Client: A tyrosine on a target helix lies amid the site this nanobody faces. The target is UPF0349 protein GTNG_2908 from Geobacillus thermodenitrificans.

Target sequence: MILPIIEFCISNLASGSQKAMEILEKDPNLDIIEYSCLSYCTRCADTLFALVNGEFVSGETPEQLVENIYRHLEENPMF

Starting nanobody: EVQLLESGGGEVQPGGSLRLSCAASGFDIDDYVESWYRQAPGKQREWVSTIFINGFPLYAESVKGRFTISRDNAKNTLYLQMSSLRAEDTAVYYCAKSAGYYYAKSKGSVDYWGQGTLVTVKP

Backbone model:
């Protein structure tokens, strides 16, 4: 079974997205990956974000980021 | 054998509240993604709310702020607390178990359906 891949940037985690990653890590149906840079550094300062199957998803709070990630997966099913 | 049995439907005045229950058997509700759907007369079944394995809830915009999904793992039961009910909430409500790791709005991700419980909000 291929899992959705959720990618976090280490600098964005330090800026506040850590709680979102911690919530999502408790979902065994997601593949959580950390990278040092995701090439979105200019947007990183203003917002919390992750890549969901390679697509940029953002939120104003960790909880909003998690909600937006799940909505993205719902609207873009892998199969 | 997997079963989902809804209860708690009934008639209510606008602005009222109801709590729907979905008793699950044949699987543990904390191992899967579960959802509520509803179907109004003459309409297609529409997604209402999902609870993910980590307990994170997601809601359709039409019910956000009024409905709360939850579960009780000890009772193996899914709940939908509905408040501030409106006439457009009138529908048969179904609980659903997903086979997948995320829940899409499409019915194709649903593994098992309950039989439904009717909620009527009098105009």
């Amino acid at each position: 079974m291929i899992l959705p891949i959720i990618e976090f940037c280490i600098s964005n985690l330090a800026s506040g997205s850590q709680k979102a990653m911690e919530i999502l890590e408790k979902d065994p149906n997601l593949d959580i990956i950390e990278y040092s840079c995701l090439s979105y550094c200019t947007r990183c300062a203003d917002t919390l974000f992750a890549l969901v199957n390679g697509e940029f998803v953002s939120g104003e709070t960790p909880e909003q980021l998690v909600e937006n990630i799940y909505r993205h997966l719902e609207e873009n099913p892998m199969f | 054998e997997v079963q989902l049995l809804e209860s708690g439907g009934g008639e209510v005045q606008p602005g009222g509240s109801l709590r729907l229950s979905c008793a699950a058997s044949g699987f543990d509700i904390d191992d899967y993604v579960e959802s509520w759907y509803r179907q109004a007369p003459g309409k297609q079944r529409e997604w209402v709310s999902t609870i993910f394995i980590n307990g994170f809830p997601l809601y359709a915009e039409s019910v956000k702020g009024r409905f709360t999904i939850s579960r009780d793992n000890a009772k193996n039961t899914l709940y939908l607390q509905m408040s501030s009910l409106r006439a457009e909430d009138t529908a048969v409500y179904y609980c659903a178990k997903s086979a997948g790791y995320y829940y899409a709005k499409s019915k194709g991700s649903v593994d098992y359906w309950g039989q439904g419980t009717l909620v009527t909000v009098k105009p």

Consultant: That is target Y70, numbering each chain sequentially rather than by an antibody scheme. Binder F52, N54 and F56 meet it from the CDR2 loop. All structures and binding effects here come from computation, not measurement.

Client: Does A99E with S106Y, in the binder's CDR3, reduce affinity?

Consultant: No, predicted affinity increases. Position 99 makes no stable contact either way, but Y106 reaches target F79, whereas serine had no lasting partner. The added packing may help, though neither replacement is tested alone. This mutant becomes the reference, the design on which further replacements build.

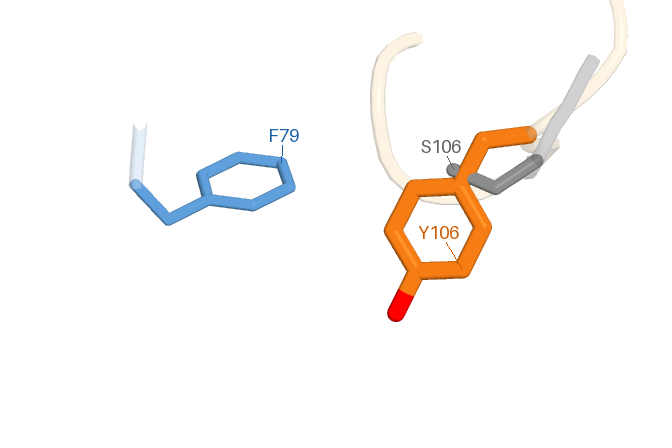
S106Y beside target F79, with the old side chain gray, the new one orange and target residues blue. In every panel, a dashed line is a polar contact in that particular model; the text follows the consensus of the predictions, so the two can differ.

Client: Is the F56W mutant worse at binding than the reference?

Consultant: Yes, it is predicted to be far worse. F56 rests against target V66, E67 and Y70, while the mutant has no reliable binding position. Tryptophan may be too bulky to sit well there, and F56 stays.

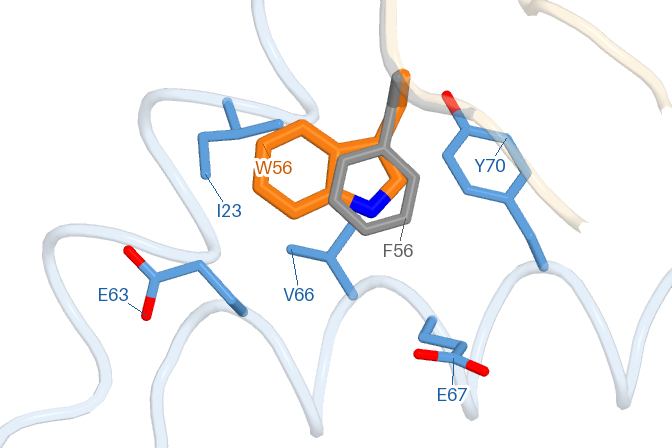
F56W laid onto the earlier pose, near target V66, E67 and Y70.

Client: Does L58E, in CDR2, outperform the reference?

Consultant: No, it is expected to underperform badly. Leucine lies against target E67, Y70 and R71, and with glutamate no convincing complex emerges. A negative charge replacing a hydrophobic group near target E67 is plausibly costly. L58 stays.

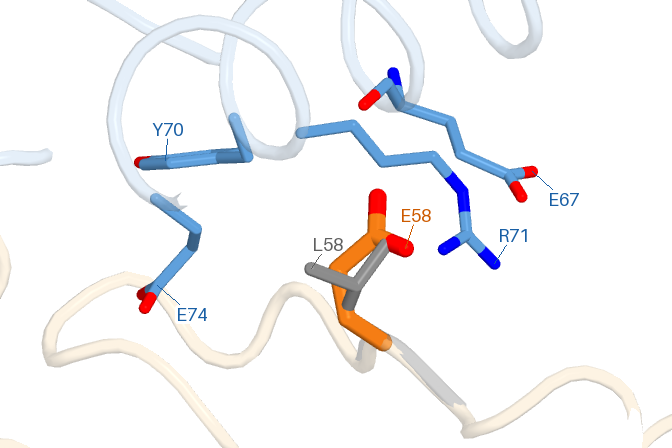
L58E laid onto the earlier pose, near target E67, Y70, R71 and E74.

Client: How does F52Y look for binding?

Consultant: Promising: modelled binding improves. The ring still meets target Y70, and the added hydroxyl can donate a hydrogen bond to target E74. It appears to gain a polar partner without sacrificing packing. Y52 joins the reference.

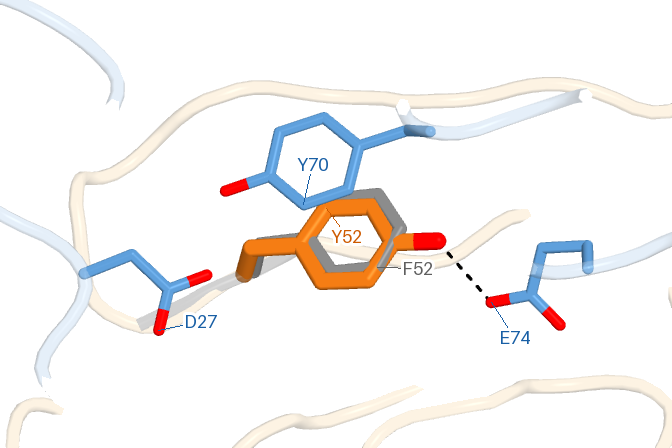
F52Y with target D27, Y70 and E74.

Client: Does A104G, in CDR3, reduce affinity?

Consultant: No, predicted affinity seems steady. Both residues hydrogen-bond to target E74 through the backbone, so alanine's methyl group appears dispensable. The reference keeps A104.

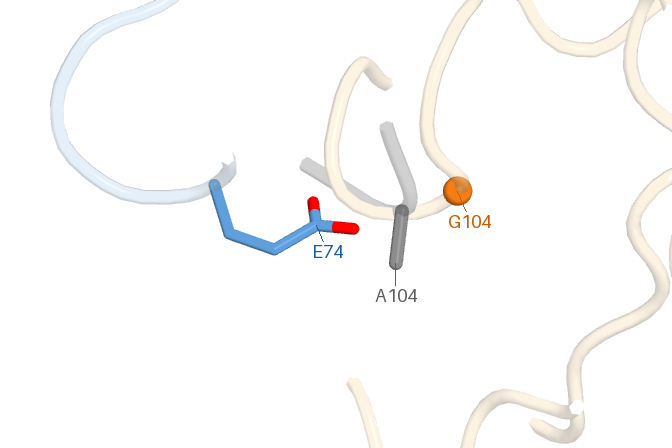
A104G beside target E74.

Client: Is the mutant with N54P and A104P worse at binding?

Consultant: Yes, it is computed to be worse, and is dropped. N54 hydrogen-bonds to target Y70 and the backbone of target I23, whereas P54 offers only packing. P104, lacking a backbone NH, loses the bond to target E74. Binder E61 also loses its salt bridge to target R71. This pair alone cannot apportion the blame.

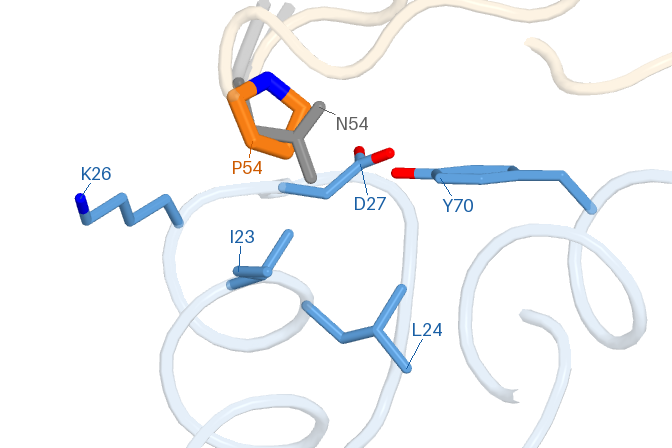
N54P among target I23, K26, D27 and Y70.

Client: Does combining Y52F, F56Y, G100K and K105D outperform the reference?

Consultant: No, it underperforms severely in the predictions, with no dependable pose. In the reference, Y52 and the K105 backbone bond to target E74, F56 covers the helix around target V66, and G100 has no regular partner. Losing the Y52 hydroxyl probably contributes, but the replacements cannot be separated. None is kept.

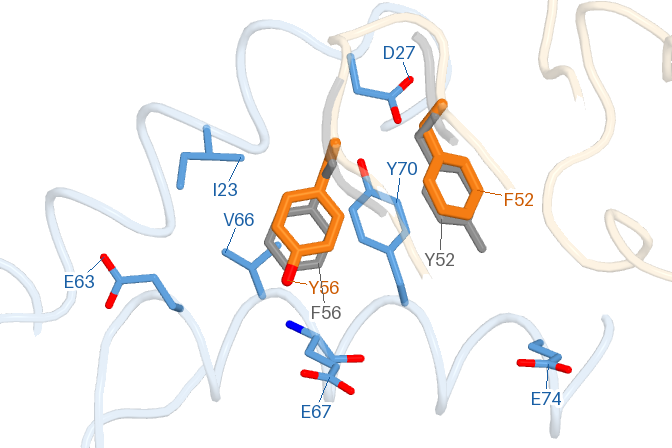
F56Y and Y52F with target V66, E67, Y70 and E74.

Client: How do Y59F and Y102G look together?

Consultant: Unremarkable, with predicted binding about unchanged. Position 59 in CDR2 bonds to target R71 through its backbone, which phenylalanine preserves. In CDR3, Y102 has no stable contact to lose, G102 grazes target E74, and Y101 picks up target L3. The reference stands.

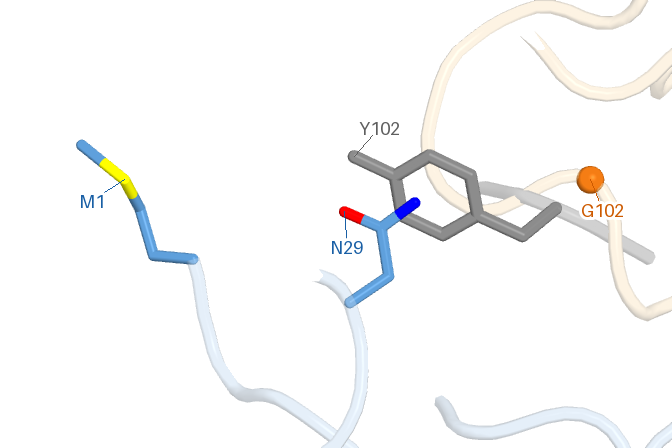
Y102G with target M1 and N29.

Client: Does N54P alone reduce affinity?

Consultant: Yes, predicted affinity decreases. Proline still lies against target K26 and D27, but the hydrogen bonds to I23 and Y70 disappear, as does binder E61's salt bridge. Binder F56 gains contact with target E63, apparently too little to replace what the asparagine amide provides. N54 stays.

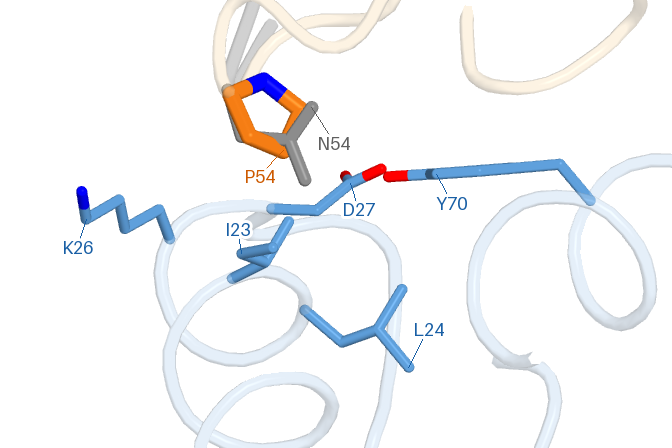
N54P with target I23, L24, K26, D27 and Y70.

Client: Is the mutant with Y52L, F56W, Y59W and Y102Q worse than the reference?

Consultant: Yes, far worse by prediction, so it is set aside. L52 keeps target Y70 but cannot bond to E74. Target R71 loses its contacts with binder positions 58, 59 and 61, and Q102 only brushes target M78. W56 spreads onto target I23 and E63, yet tryptophan's poor showing alone suggests that wider contact need not mean better fit.

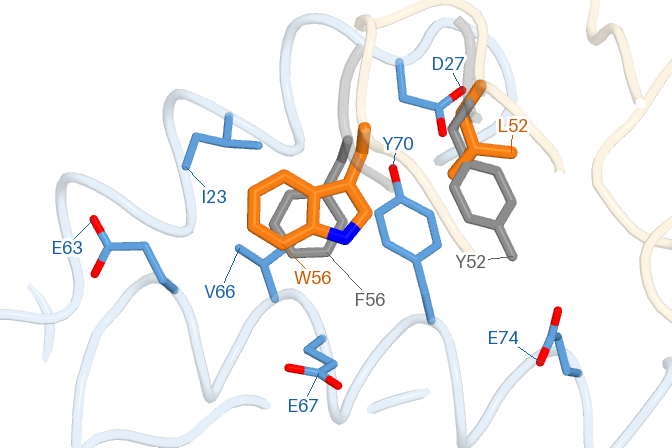
F56W and Y52L with target I23, E63, V66, Y70 and E74.

Client: Does combining Y59D, A104G, K105D and K107E outperform the reference?

Consultant: Yes, it is predicted to outperform, and all four enter the reference. D59 and G104 keep the backbone bonds to target R71 and E74. D105 gives up lysine's hold on E74, and position 107 remains without a steady partner. The gains lie elsewhere in CDR3: Y101 now packs against and hydrogen-bonds to target E74, and Y103 bonds to target D27. The loop may settle differently, but no single replacement can take the credit.

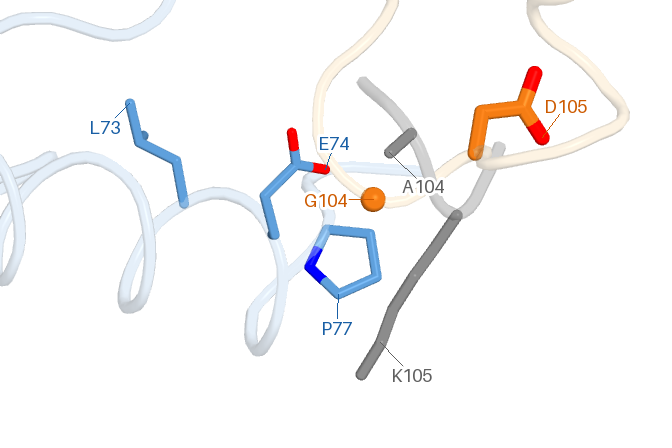
A104G and K105D near target L73, E74 and P77, with the old binder laid onto the new pose.

Client: How do I53P, L58I, Y103S and Y106N look together?

Consultant: Very poor; modelled binding deteriorates sharply, and none is kept. P53 and I58 retain their predecessors' contacts, and position 106 still only skims target E74. However, Y103 nestles among target P4, N29, L30, Y70, L73 and E74, whereas serine scarcely reaches E74. Binder Y101 and Y102 lose their contacts too, and D105 approaches the like-charged target E74. Both lost packing and repulsion may contribute.

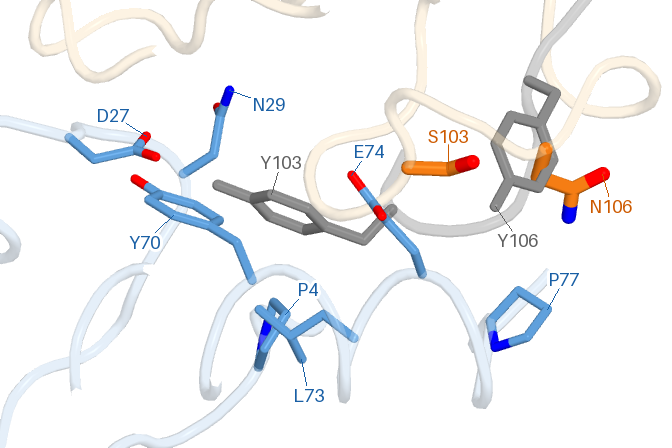
Y103S and Y106N with target P4, D27, N29, Y70, L73 and E74.

Client: Does Y103H reduce affinity?

Consultant: Yes, affinity is expected to decrease. Histidine makes a backbone bond to target E74 but reproduces neither tyrosine's packing nor its bond to target D27. Binder G100 gains a bond to target N29, while Y101 and Y102 lose target E74 and M1. The smaller, more polar ring seems a poor substitute, so Y103 stays.

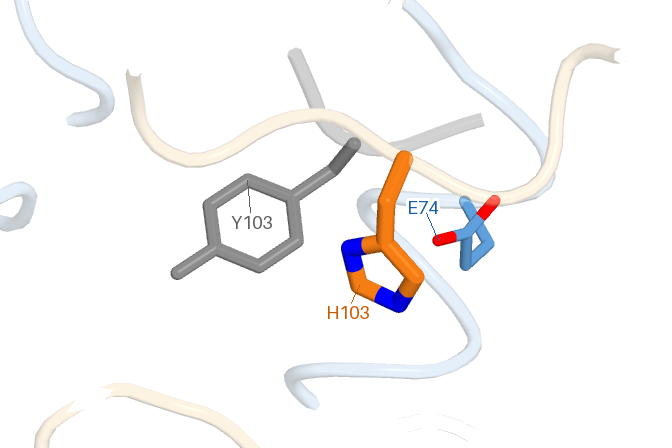
Y103H beside target E74, with the old binder laid onto the new pose.

Client: Is Y103S alone worse than the reference?

Consultant: Yes, it is computed to be worse, and is dropped. Serine hydrogen-bonds to target E74, and binder Y101 and Y102 shift to target P4, P77 and M78, apparently without making up for the missing ring. The fall is smaller than with I53P, L58I and Y106N included, suggesting those together add harm.

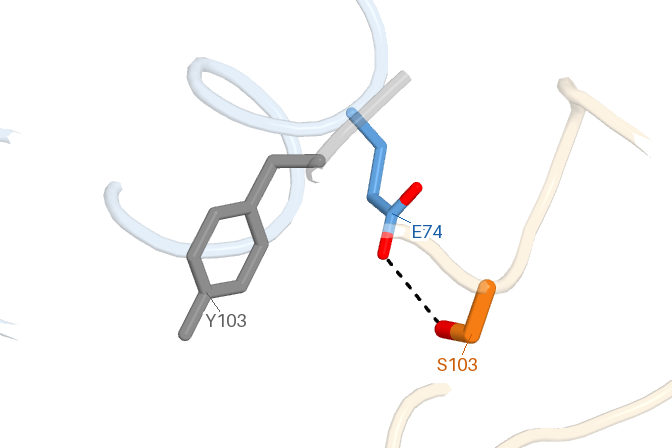
Y103S beside target E74, with the old binder laid onto the new pose.

Client: Does N54D outperform the reference?

Consultant: No, it is predicted to fall far short, with no trustworthy pose. Aspartate has much the same shape as asparagine, but its side chain cannot donate a hydrogen bond to the target I23 backbone, and it brings negative charge near target D27. Either could explain the loss. N54 remains.

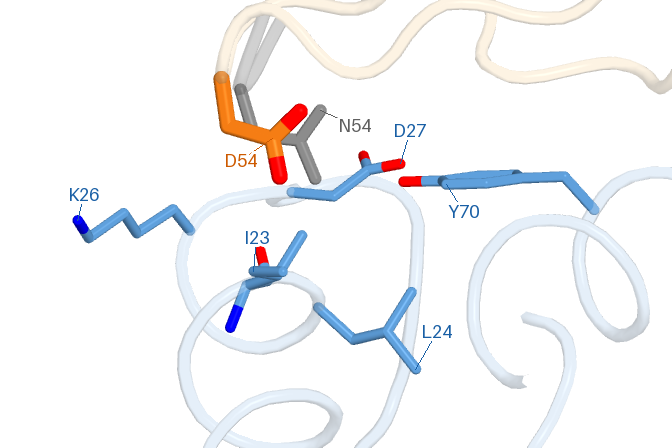
N54D laid onto the earlier pose, near target I23, K26, D27 and Y70.

Client: How do Y52V, D59T, Y102L and Y106H look for binding?

Consultant: Very poor; predicted binding drops steeply. V52 touches target Y70 without bonding to E74, T59 loses target R71, and L102 loses target M1. Binder L58 and Y101 also let go of R71 and E74, respectively. H106 now leans on target E74, seemingly little compensation for losses across both loops. The reference stands.

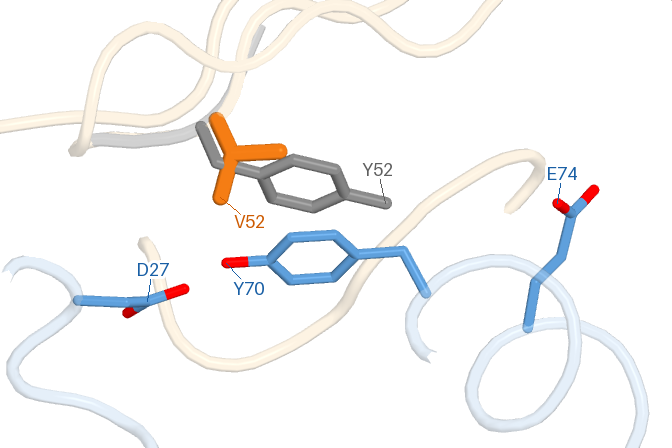
Y52V with target D27, Y70 and E74.

Client: Which design is best overall?

Consultant: The one carrying F52Y, Y59D, A99E, A104G, K105D, S106Y and K107E. It is predicted to bind far better than the start, with a confidently modelled interface.

Final sequence: EVQLLESGGGEVQPGGSLRLSCAASGFDIDDYVESWYRQAPGKQREWVSTIYINGFPLDAESVKGRFTISRDNAKNTLYLQMSSLRAEDTAVYYCAKSEGYYYGDYEGSVDYWGQGTLVTVKP

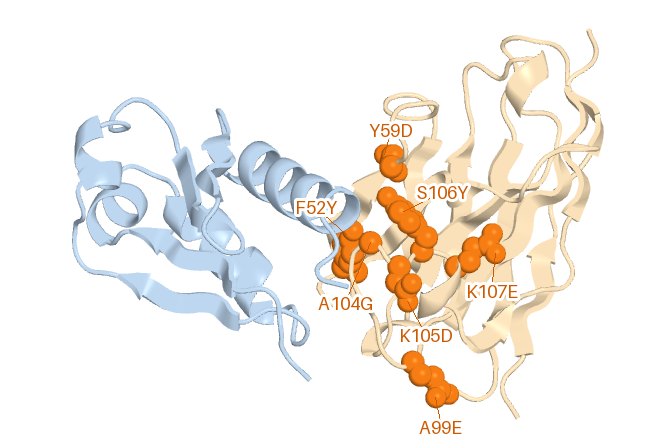
The whole final complex, with the target pale blue, the binder pale orange and side chains that differ from the start as orange spheres.

Client: What does this target want from a binder?

Consultant: The predictions favor packing around target Y70, edged with well-placed hydrogen bonds. In CDR2, that means tyrosine at 52 to reach target E74, a neutral amide at 54, phenylalanine at 56 and hydrophobic leucine at 58. In CDR3, they favor tyrosine at 103, spanning target loop and helix, supported by Y101 against target E74. Framework residues E61 and K64 add salt bridges to target R71 and E67.

Binder positions 59 and 104 bond through their backbones and tolerate some variety. The predictions argue against proline or aspartate at 54, tryptophan at 56, glutamate at 58, and histidine or serine at 103. Aliphatic residues at 52 also look risky, though that evidence comes only from combined replacements.